# An antibody against an Aurantiacibacter xanthus porin family protein

The surface this antibody covers on a porin family protein from Aurantiacibacter xanthus is a patchwork of strands and loops. It offers prolines, alanines and exposed backbone, with a few polar side chains alongside.

Target: MATPASAGSVVAEANGARSEGVWGGEVGGGYQIGGYGFALRPMVGTLIYRGDDDRYRMETFSNGQSRCRDLTSGAFASDRKCDDTSFKLYGKLEASFTLPASIEIGAGGRYDGGKVRPYGLVSYPLAPALRVHGNVGEEYLALGVRASF

Starting antibody Fv: VH: EVQLQESGPSLVKPSQTLSLTCSVTGDSSGLDGWSWIRKFPGNKLEYMGYILLGDFTIYHPSLKSRISITRDTSKNQHYLQLSSVTTEDTATYYCANVYMDYWGEGTLVTVSA VL: DIVLTQSPATLSVTPGDSVSLSCRASQSVDDHLHWYQQKSHESPRLLIKYASVLESGIPSRFSGSGSGTDFTLSINSVETEDFGMYFCQQDGRYPLTFGGGTKLEIK

This is the structural model for those sequences.
């Protein structure tokens, strides 16, 4: 379906998120098209998080030294595995409708290589060209901001 | 009721820094962000930028190298600094909250040698 | 940057007339279009927010409509205190922009 050329905008997001049991920050961008209060918003980005807490844990011993332990094997691991910053790419596709007083509601799907996770979304103006938004779904929660260009 | 008032010099020489103060009086609870807007001769309005809670700022791209918006919450004041002014910066300057439903009275600043 | 084009530039009317002012955006701003009034020697005053929501304290003779790129401010039965400048303003996309204004003047 063709949309008017004037209907699109570039968007960027920054969120605090919990995805698949891992807390982190999301940074992403995409494009918004639509009209008459409806919007379709493909986005890509990355979740930035610390290591795998289920597997690696920094232990402090009685002499004051700390070492990273692999909890699945019981052996020591590189300290980098406990303090590594990890990145996981995601894609989103959102569809939304803007109600009077600029309340946006909608739904989307998030994909990061595993299952597609559906979520509901709401947003509201925070400041000029900036909206606060929240996403709630199975294995996915996010709260943050979306800027439009 | 909330009142905003701009103050500062009405005449500034080229190449100097324009500095304005916005003082907020009255019940400002719930107001968390502040804007500066200017109106040029000929009724052209330009949004200059805003500052939010946590001192997050956004500036108009054409002003980004010259503008600074800051605040002092203990004094209920926020400030505009615009460096390296020229005669093209002559305008009436307004402060407002970020949603621009509360505006100051405006102050004319003339940039002239 | 989003260009907002207001028309007409000047509108001469007699009190009691009903009028419509146009604002067109060069790209969609969704519902992020607001209307301001500025009378001589006064600061701008918000009339309509998010295209159609009347600001508290604004007379009901003012109304707004539109979405996307085409927006209209309507004044039903203009009163003498309504003469002055009217600006549209968008905050849907960075950077924020204003229209060039429409002057509403007595005939």
């Amino acid at each position: 379906m063709a949309t008017p050329a004037s209907a699109g905008s570039v968007v960027a997001e920054a969120n605090g998120a919990r995805s698949e049991g891992v807390w982190g920050g999301e940074v992403g961008g995409g494009y918004q098209i639509g009209g008459y209060g409806f919007a379709l918003r493909p986005m890509v980005g990355t979740l930035i998080y610390r290591g795998d807490d289920d597997r690696y844990r920094m232990e402090t011993f009685s002499n004051g030294q700390s070492r990273c332990r692999d909890l699945t094997s019981g052996a020591f691991a590189s300290d980098r595995k406990c303090d590594d910053t990890s990145f996981k790419l995601y894609g989103k596709l959102e569809a939304s409708f803007t109600l009077p007083a600029s309340i946006e509601i909608g739904a989307g799907g998030r994909y990061d290589g595993g299952k597609v996770r559906p979520y509901g979304l709401v947003s509201y103006p925070l400041a000029p060209a900036l909206r606060v938004h929240g996403n709630v779904g199975e294995e996915y929660l996010a709260l943050g901001v979306r800027a439009s260009f | 009721e909330v009142q905003l008032q701009e103050s500062g010099p009405s005449l500034v020489k080229p190449s100097q820094t324009l500095s304005l103060t916005c003082s907020v009086t009255g019940d400002s609870s719930g107001l968390d962000g502040w804007s500066w807007i200017r109106k040029f001769p000929g009724n052209k309005l330009e949004y200059m930028g805003y500052i939010l809670l946590g001192d997050f700022t956004i500036y108009h791209p054409s002003l980004k190298s010259r503008i600074s918006i800051t605040r002092d919450t203990s004094k209920n004041q926020h400030y505009l600094q615009l460096s390296s002014v020229t005669t093209e910066d002559t305008a009436t300057y307004y402060c407002a909250n970020v949603y621009m439903d509360y505006w100051g009275e405006g102050t004319l600043v003339t940039v002239s040698a | 940057d989003i260009v907002l084009t207001q028309s007409p530039a000047t509108l001469s009317v007699t009190p009691g007339d009903s009028v419509s002012l146009s604002c067109r955006a060069s790209q969609s701003v969704d519902d992020h279009l607001h209307w301001y009034q500025q009378k001589s020697h006064e600061s701008p005053r918000l009339l309509i927010k998010y295209a159609s929501v009347l600001e508290s304290g604004i007379p009901s003779r003012f109304s707004g409509s539109g979405s996307g790129t085409d927006f209209t401010l309507s004044i039903n039965s203009v009163e003498t205190e309504d003469f002055g400048m009217y600006f549209c303003q968008q905050d849907g996309r960075y950077p924020l922009t204003f229209g060039g204004g429409t002057k509403l003047e007595i005939k």

Residues are numbered sequentially along each chain. The heavy chain meets target P125 through P128, while the light chain shares that stretch and extends to target Q32, S102, R131 and F149. All structures and binding effects here come from computation, with none measured. Each mutant is built on, and compared with, the template: the best design so far.

## Target Q32 and the L126–A127 patch

The first replacement, light D30→G, is predicted to weaken binding sharply. The aspartate hydrogen-bonds to target Q32, which glycine has no side chain to do. The mutant cannot be placed reliably on the target, so blaming that lost bond is an inference.

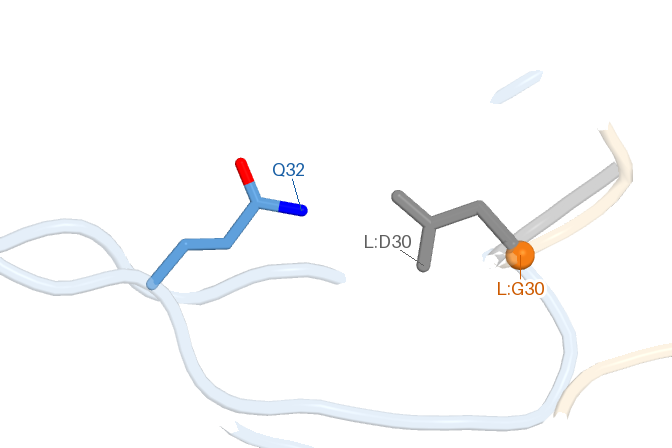
Light D30→G overlaid on the template's pose near target Q32, with the old side chain gray, the new one orange and target residues blue. The close-ups each come from a single predicted structure, whose polar contacts are dashed; only those that persist from model to model count as bonds in the text.

With heavy L52→F, predicted affinity rises. Leucine rests against target A127, while phenylalanine reaches L126 as well, and light D31 picks up a contact with target T98. The broader ring probably covers this nonpolar patch better. This mutant becomes the template.

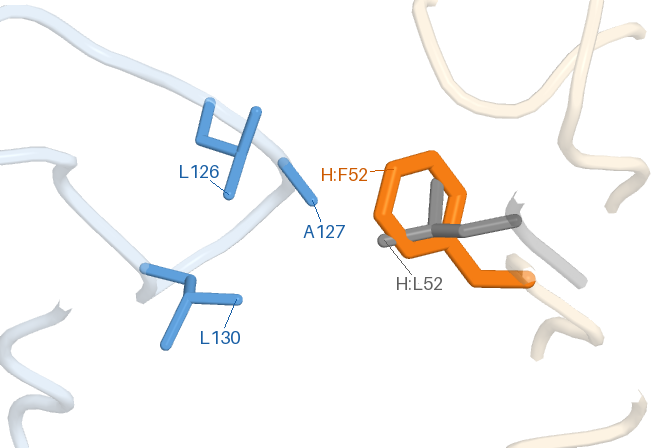
Heavy L52→F beside target L126, A127 and L130.

## The light-chain loops and their neighbors

Pairing light G92→Y with light Y94→L comes out far behind in the prediction. Glycine only grazes target A129 and S148, whereas the new tyrosine hydrogen-bonds to target Q32. Light L94 keeps the backbone bond to target S148 and the contact with F149, and adds A129.

Other contacts shift too: light D30 loses target Q32, light D31 loses T98 and light H32 loses P125. These losses may outweigh the gains, but neither replacement can be blamed alone.

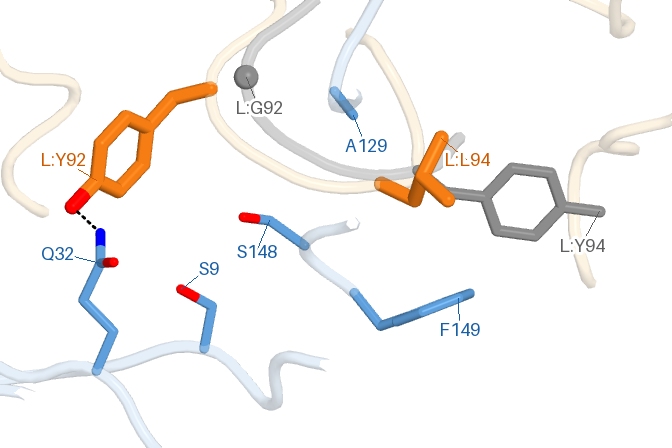
Light Y94→L and G92→Y with target S9, Q32, A129, S148 and F149.

Predicted affinity falls steeply for heavy G30→S plus light D30→S, and the complex is too uncertain to interpret. Heavy G30 has no lasting target contact in the template. At light 30, serine is shorter than aspartate and uncharged, so it may serve target Q32 poorly, though the heavy replacement could also contribute.

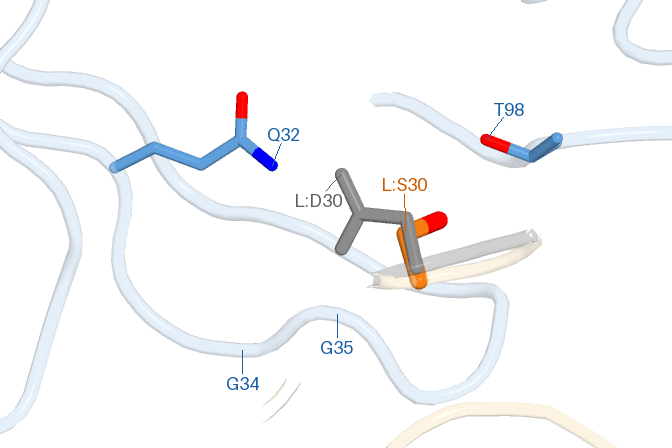
Light D30→S overlaid on the template's pose, with target Q32, G34, G35 and T98.

The mutant combining light D30→G and D31→A is also predicted to bind much more weakly. Besides the bond from light D30 to target Q32, it loses light D31's contact with T98 and its hydrogen bonds to the side chain and backbone of S102. Neither new residue holds a steady contact, and a gain between light Y50 and target A101 apparently cannot compensate.

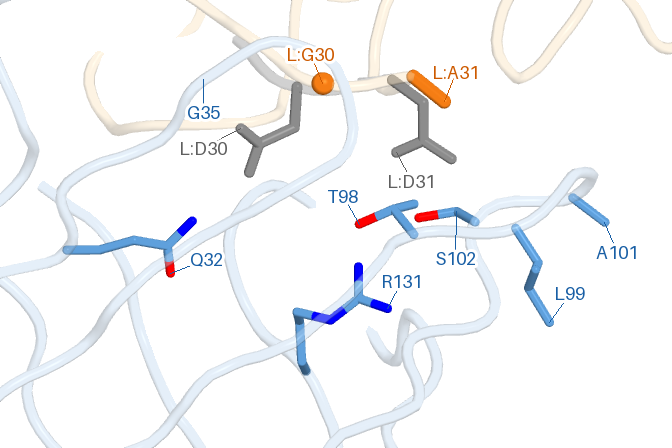
Light D31→A and D30→G near target Q32, T98, S102 and R131.

Light H32→F brings a large drop in predicted affinity. Histidine lies against target P125 and hydrogen-bonds to R131. Phenylalanine keeps a flat ring but lacks the nitrogens for that bond, a plausible cause, although no dependable structure emerges to confirm it.

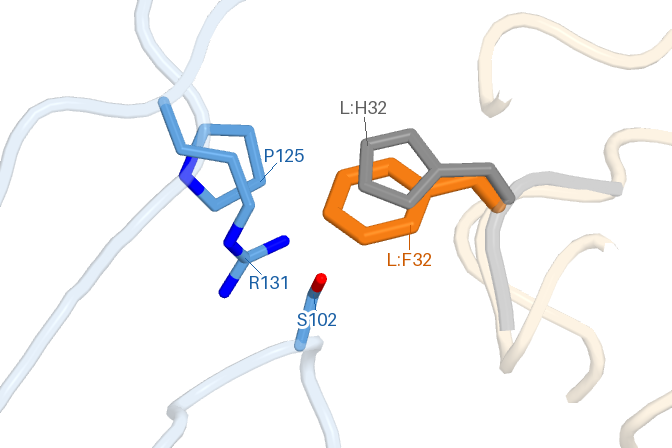
Light H32→F overlaid on the template's pose beside target S102, P125 and R131.

## Around target P128 and F149

Together, heavy F52→M, light D91→T and light R93→F are predicted to weaken binding greatly. They replace the ring on target L126 and A127, an aspartate that touches P128 and bonds backbone to backbone with A129, and an arginine lying along S9 and F149. With the mutant's position unresolved, their effects cannot be separated.

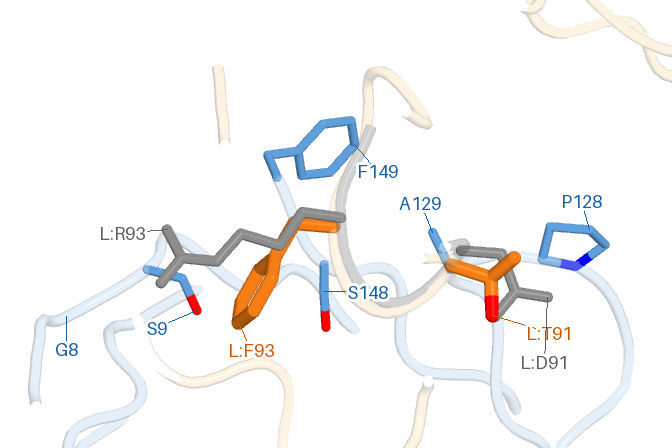
Light R93→F and D91→T near target S9, P128, A129 and F149.

Heavy Y50→V, light H32→D and light L96→F jointly land far behind in the prediction, again without a trustworthy complex. In the template, heavy Y50 and light L96 both touch target P128, and the tyrosine hydrogen-bonds to its backbone. Valine cannot supply that side-chain bond, and phenylalanine may crowd the proline. Aspartate could in principle pair with target R131, but gives up histidine's ring against P125.

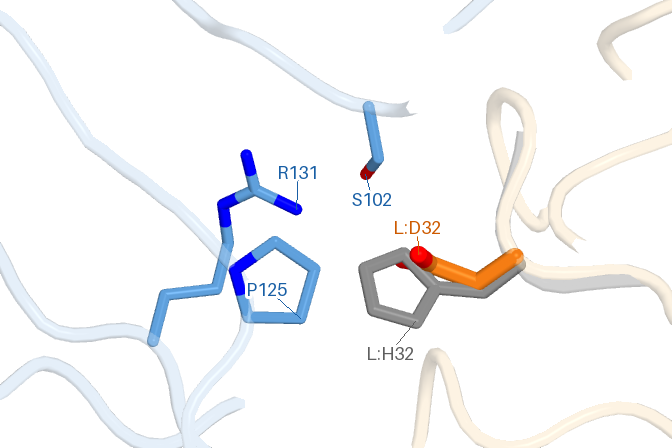
Light H32→D overlaid on the template's pose, with target S102, P125 and R131.

On its own, light G92→N lowers predicted affinity sharply. Like glycine, asparagine only skims target A129 and S148. Light R93 and Y94 gain contacts, while light D31 loses target T98. The contacts do not explain so large a fall.

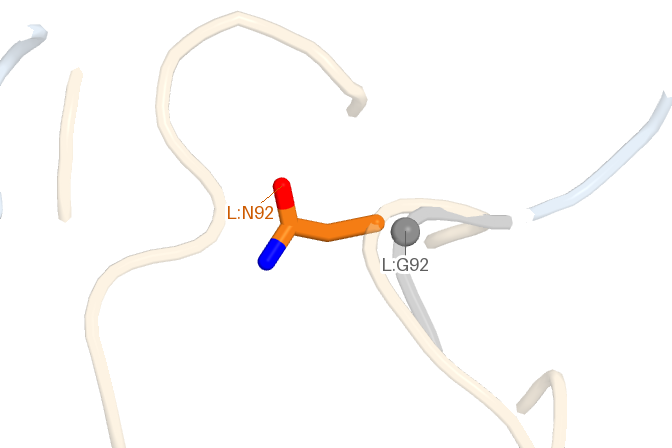
Light G92→N, with no target residue close enough to draw.

A mutant carrying light D31→E, D91→G and G92→Y is predicted to bind far less well, and its placement is uncertain. Glutamate lengthens the side chain that bonds to target S102, glycine removes one that touches P128, and tyrosine adds bulk next door. Any of these could matter.

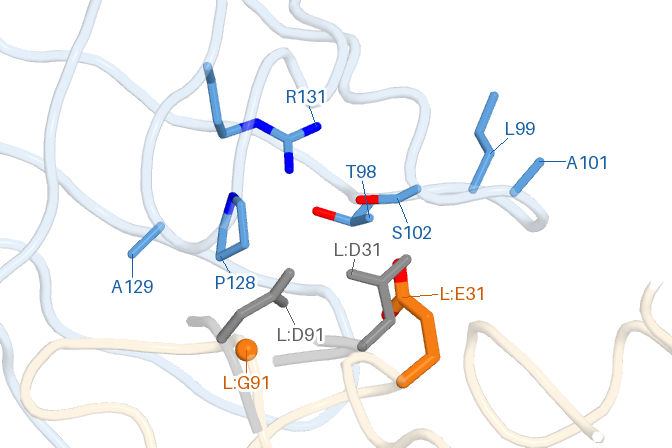
Light D31→E and D91→G near target T98, S102, P128 and A129.

For light Y94→R, predicted affinity plunges. Tyrosine sits against target F149 while its backbone bonds to S148. A flexible, charged arginine probably suits that nonpolar neighbor poorly, though there is no reliable complex in which to check.

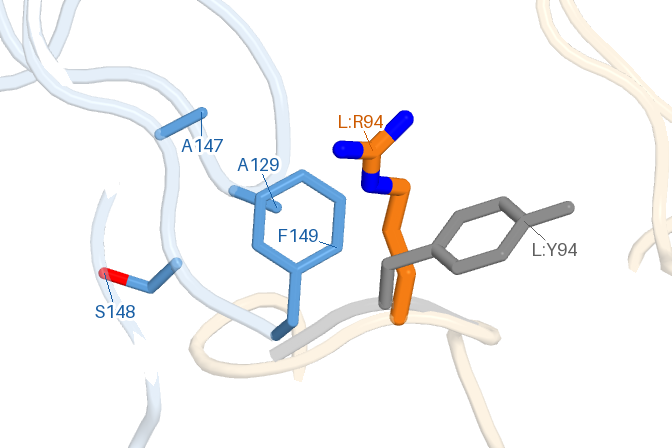
Light Y94→R overlaid on the template's pose beside target A129, A147, S148 and F149.

## From target Q32 to the end of the chain

Light G92→Y with light L96→I comes out ahead in the prediction and becomes the template. Tyrosine turns a glancing contact into a hydrogen bond with target Q32, and isoleucine preserves leucine's contact with P128. Light D30 gives up Q32 but now hydrogen-bonds to target T98 and the backbone of G37.

The earlier mutant with light Y92 and L94 also lost that aspartate's bond to Q32, without these new partners. The rearrangement may explain the difference, though neither replacement is tested alone.

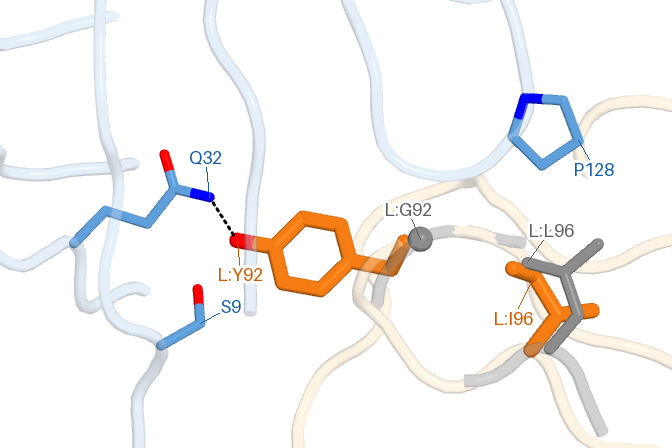
Light G92→Y and L96→I with target S9, Q32 and P128.

The combination of light S28→A, Y94→L and P95→A is predicted to strengthen binding. Serine only brushes target G34 and G35, while alanine settles against G35 and Y36. Light D30 gains a backbone bond to target G35, and framework residue light T69 meets Y36, although light D31 loses T98. Light L94 again adds target A129 while keeping S148 and F149. Light 95 has no steady contact before or after.

A closer fit to the target's G35–Y36 loop may account for the gain, but credit belongs to the set. All three replacements enter the template.

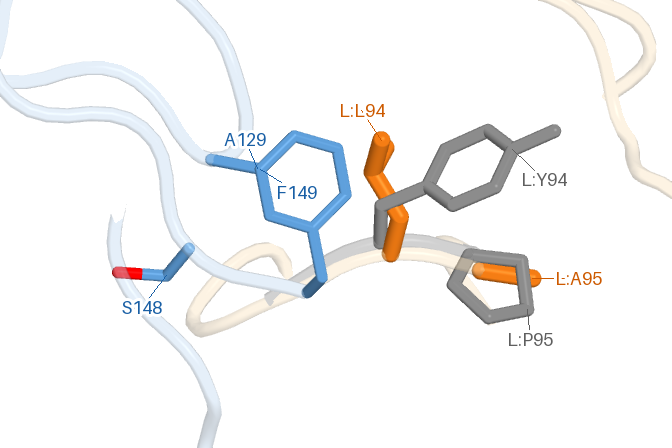
Light Y94→L and P95→A near target A129, S148 and F149.

Heavy Y99→F, light D31→P and light L94→F leave predicted affinity about the same, so the template stays. Heavy F99 trades a hydrogen bond to the backbone of target L126 for nonpolar contact with P125, L126 and A127. Light P31 gives up the bonds to target S102 and touches T98, while light F94 keeps leucine's contacts. Light A28 shifts from target G35 and Y36 to A7. Gains and losses may roughly cancel.

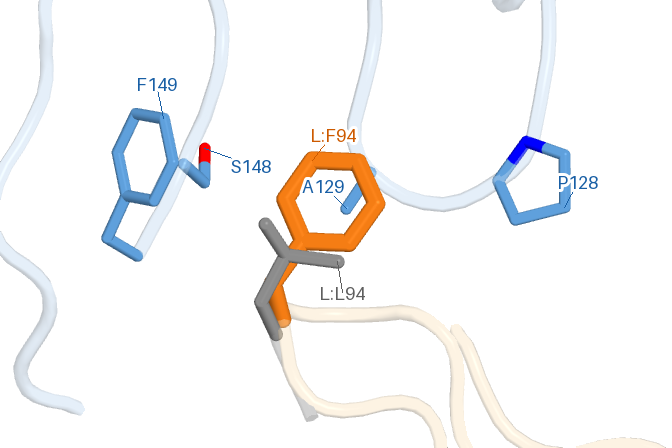
Light L94→F beside target P128, A129, S148 and F149.

## The whole interface

The best design carries heavy L52→F and light S28→A, G92→Y, Y94→L, P95→A and L96→I. It is predicted to bind far more strongly than the starting antibody, and its interface is modelled with confidence.

Final Fv: VH: EVQLQESGPSLVKPSQTLSLTCSVTGDSSGLDGWSWIRKFPGNKLEYMGYIFLGDFTIYHPSLKSRISITRDTSKNQHYLQLSSVTTEDTATYYCANVYMDYWGEGTLVTVSA VL: DIVLTQSPATLSVTPGDSVSLSCRASQAVDDHLHWYQQKSHESPRLLIKYASVLESGIPSRFSGSGSGTDFTLSINSVETEDFGMYFCQQDYRLAITFGGGTKLEIK

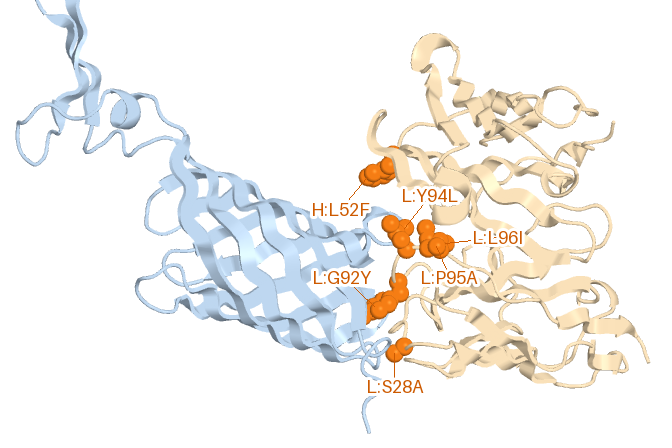
The final complex, with the target pale blue, the binder pale orange and side chains that differ from the start shown as orange spheres.

The predictions favor nonpolar cover over target L126 through A129. Phenylalanine at heavy 52 has the clearest support, and heavy Y50, heavy V98 and light I96 surround target P128. Light 94 suits a hydrophobic or aromatic side chain beside target F149, with leucine or phenylalanine serving in the later background.

At the polar contacts, they favor aspartate at light 30 and histidine at light 32, which can both touch target P125 and bond to R131. Light D31 bonds to target S102, though proline is tolerated there in combination. Tyrosine at light 92 reaches target Q32 but comes out ahead only in mutants that also have light I96, and a small alanine at light 28 fits the target's G35–Y36 loop.

The predictions argue against glycine at light 30, phenylalanine at light 32, asparagine at light 92 and arginine at light 94. They also favor judging replacements in context, since light Y92 and L94 fare badly as a pair on an early template yet both belong to the best design.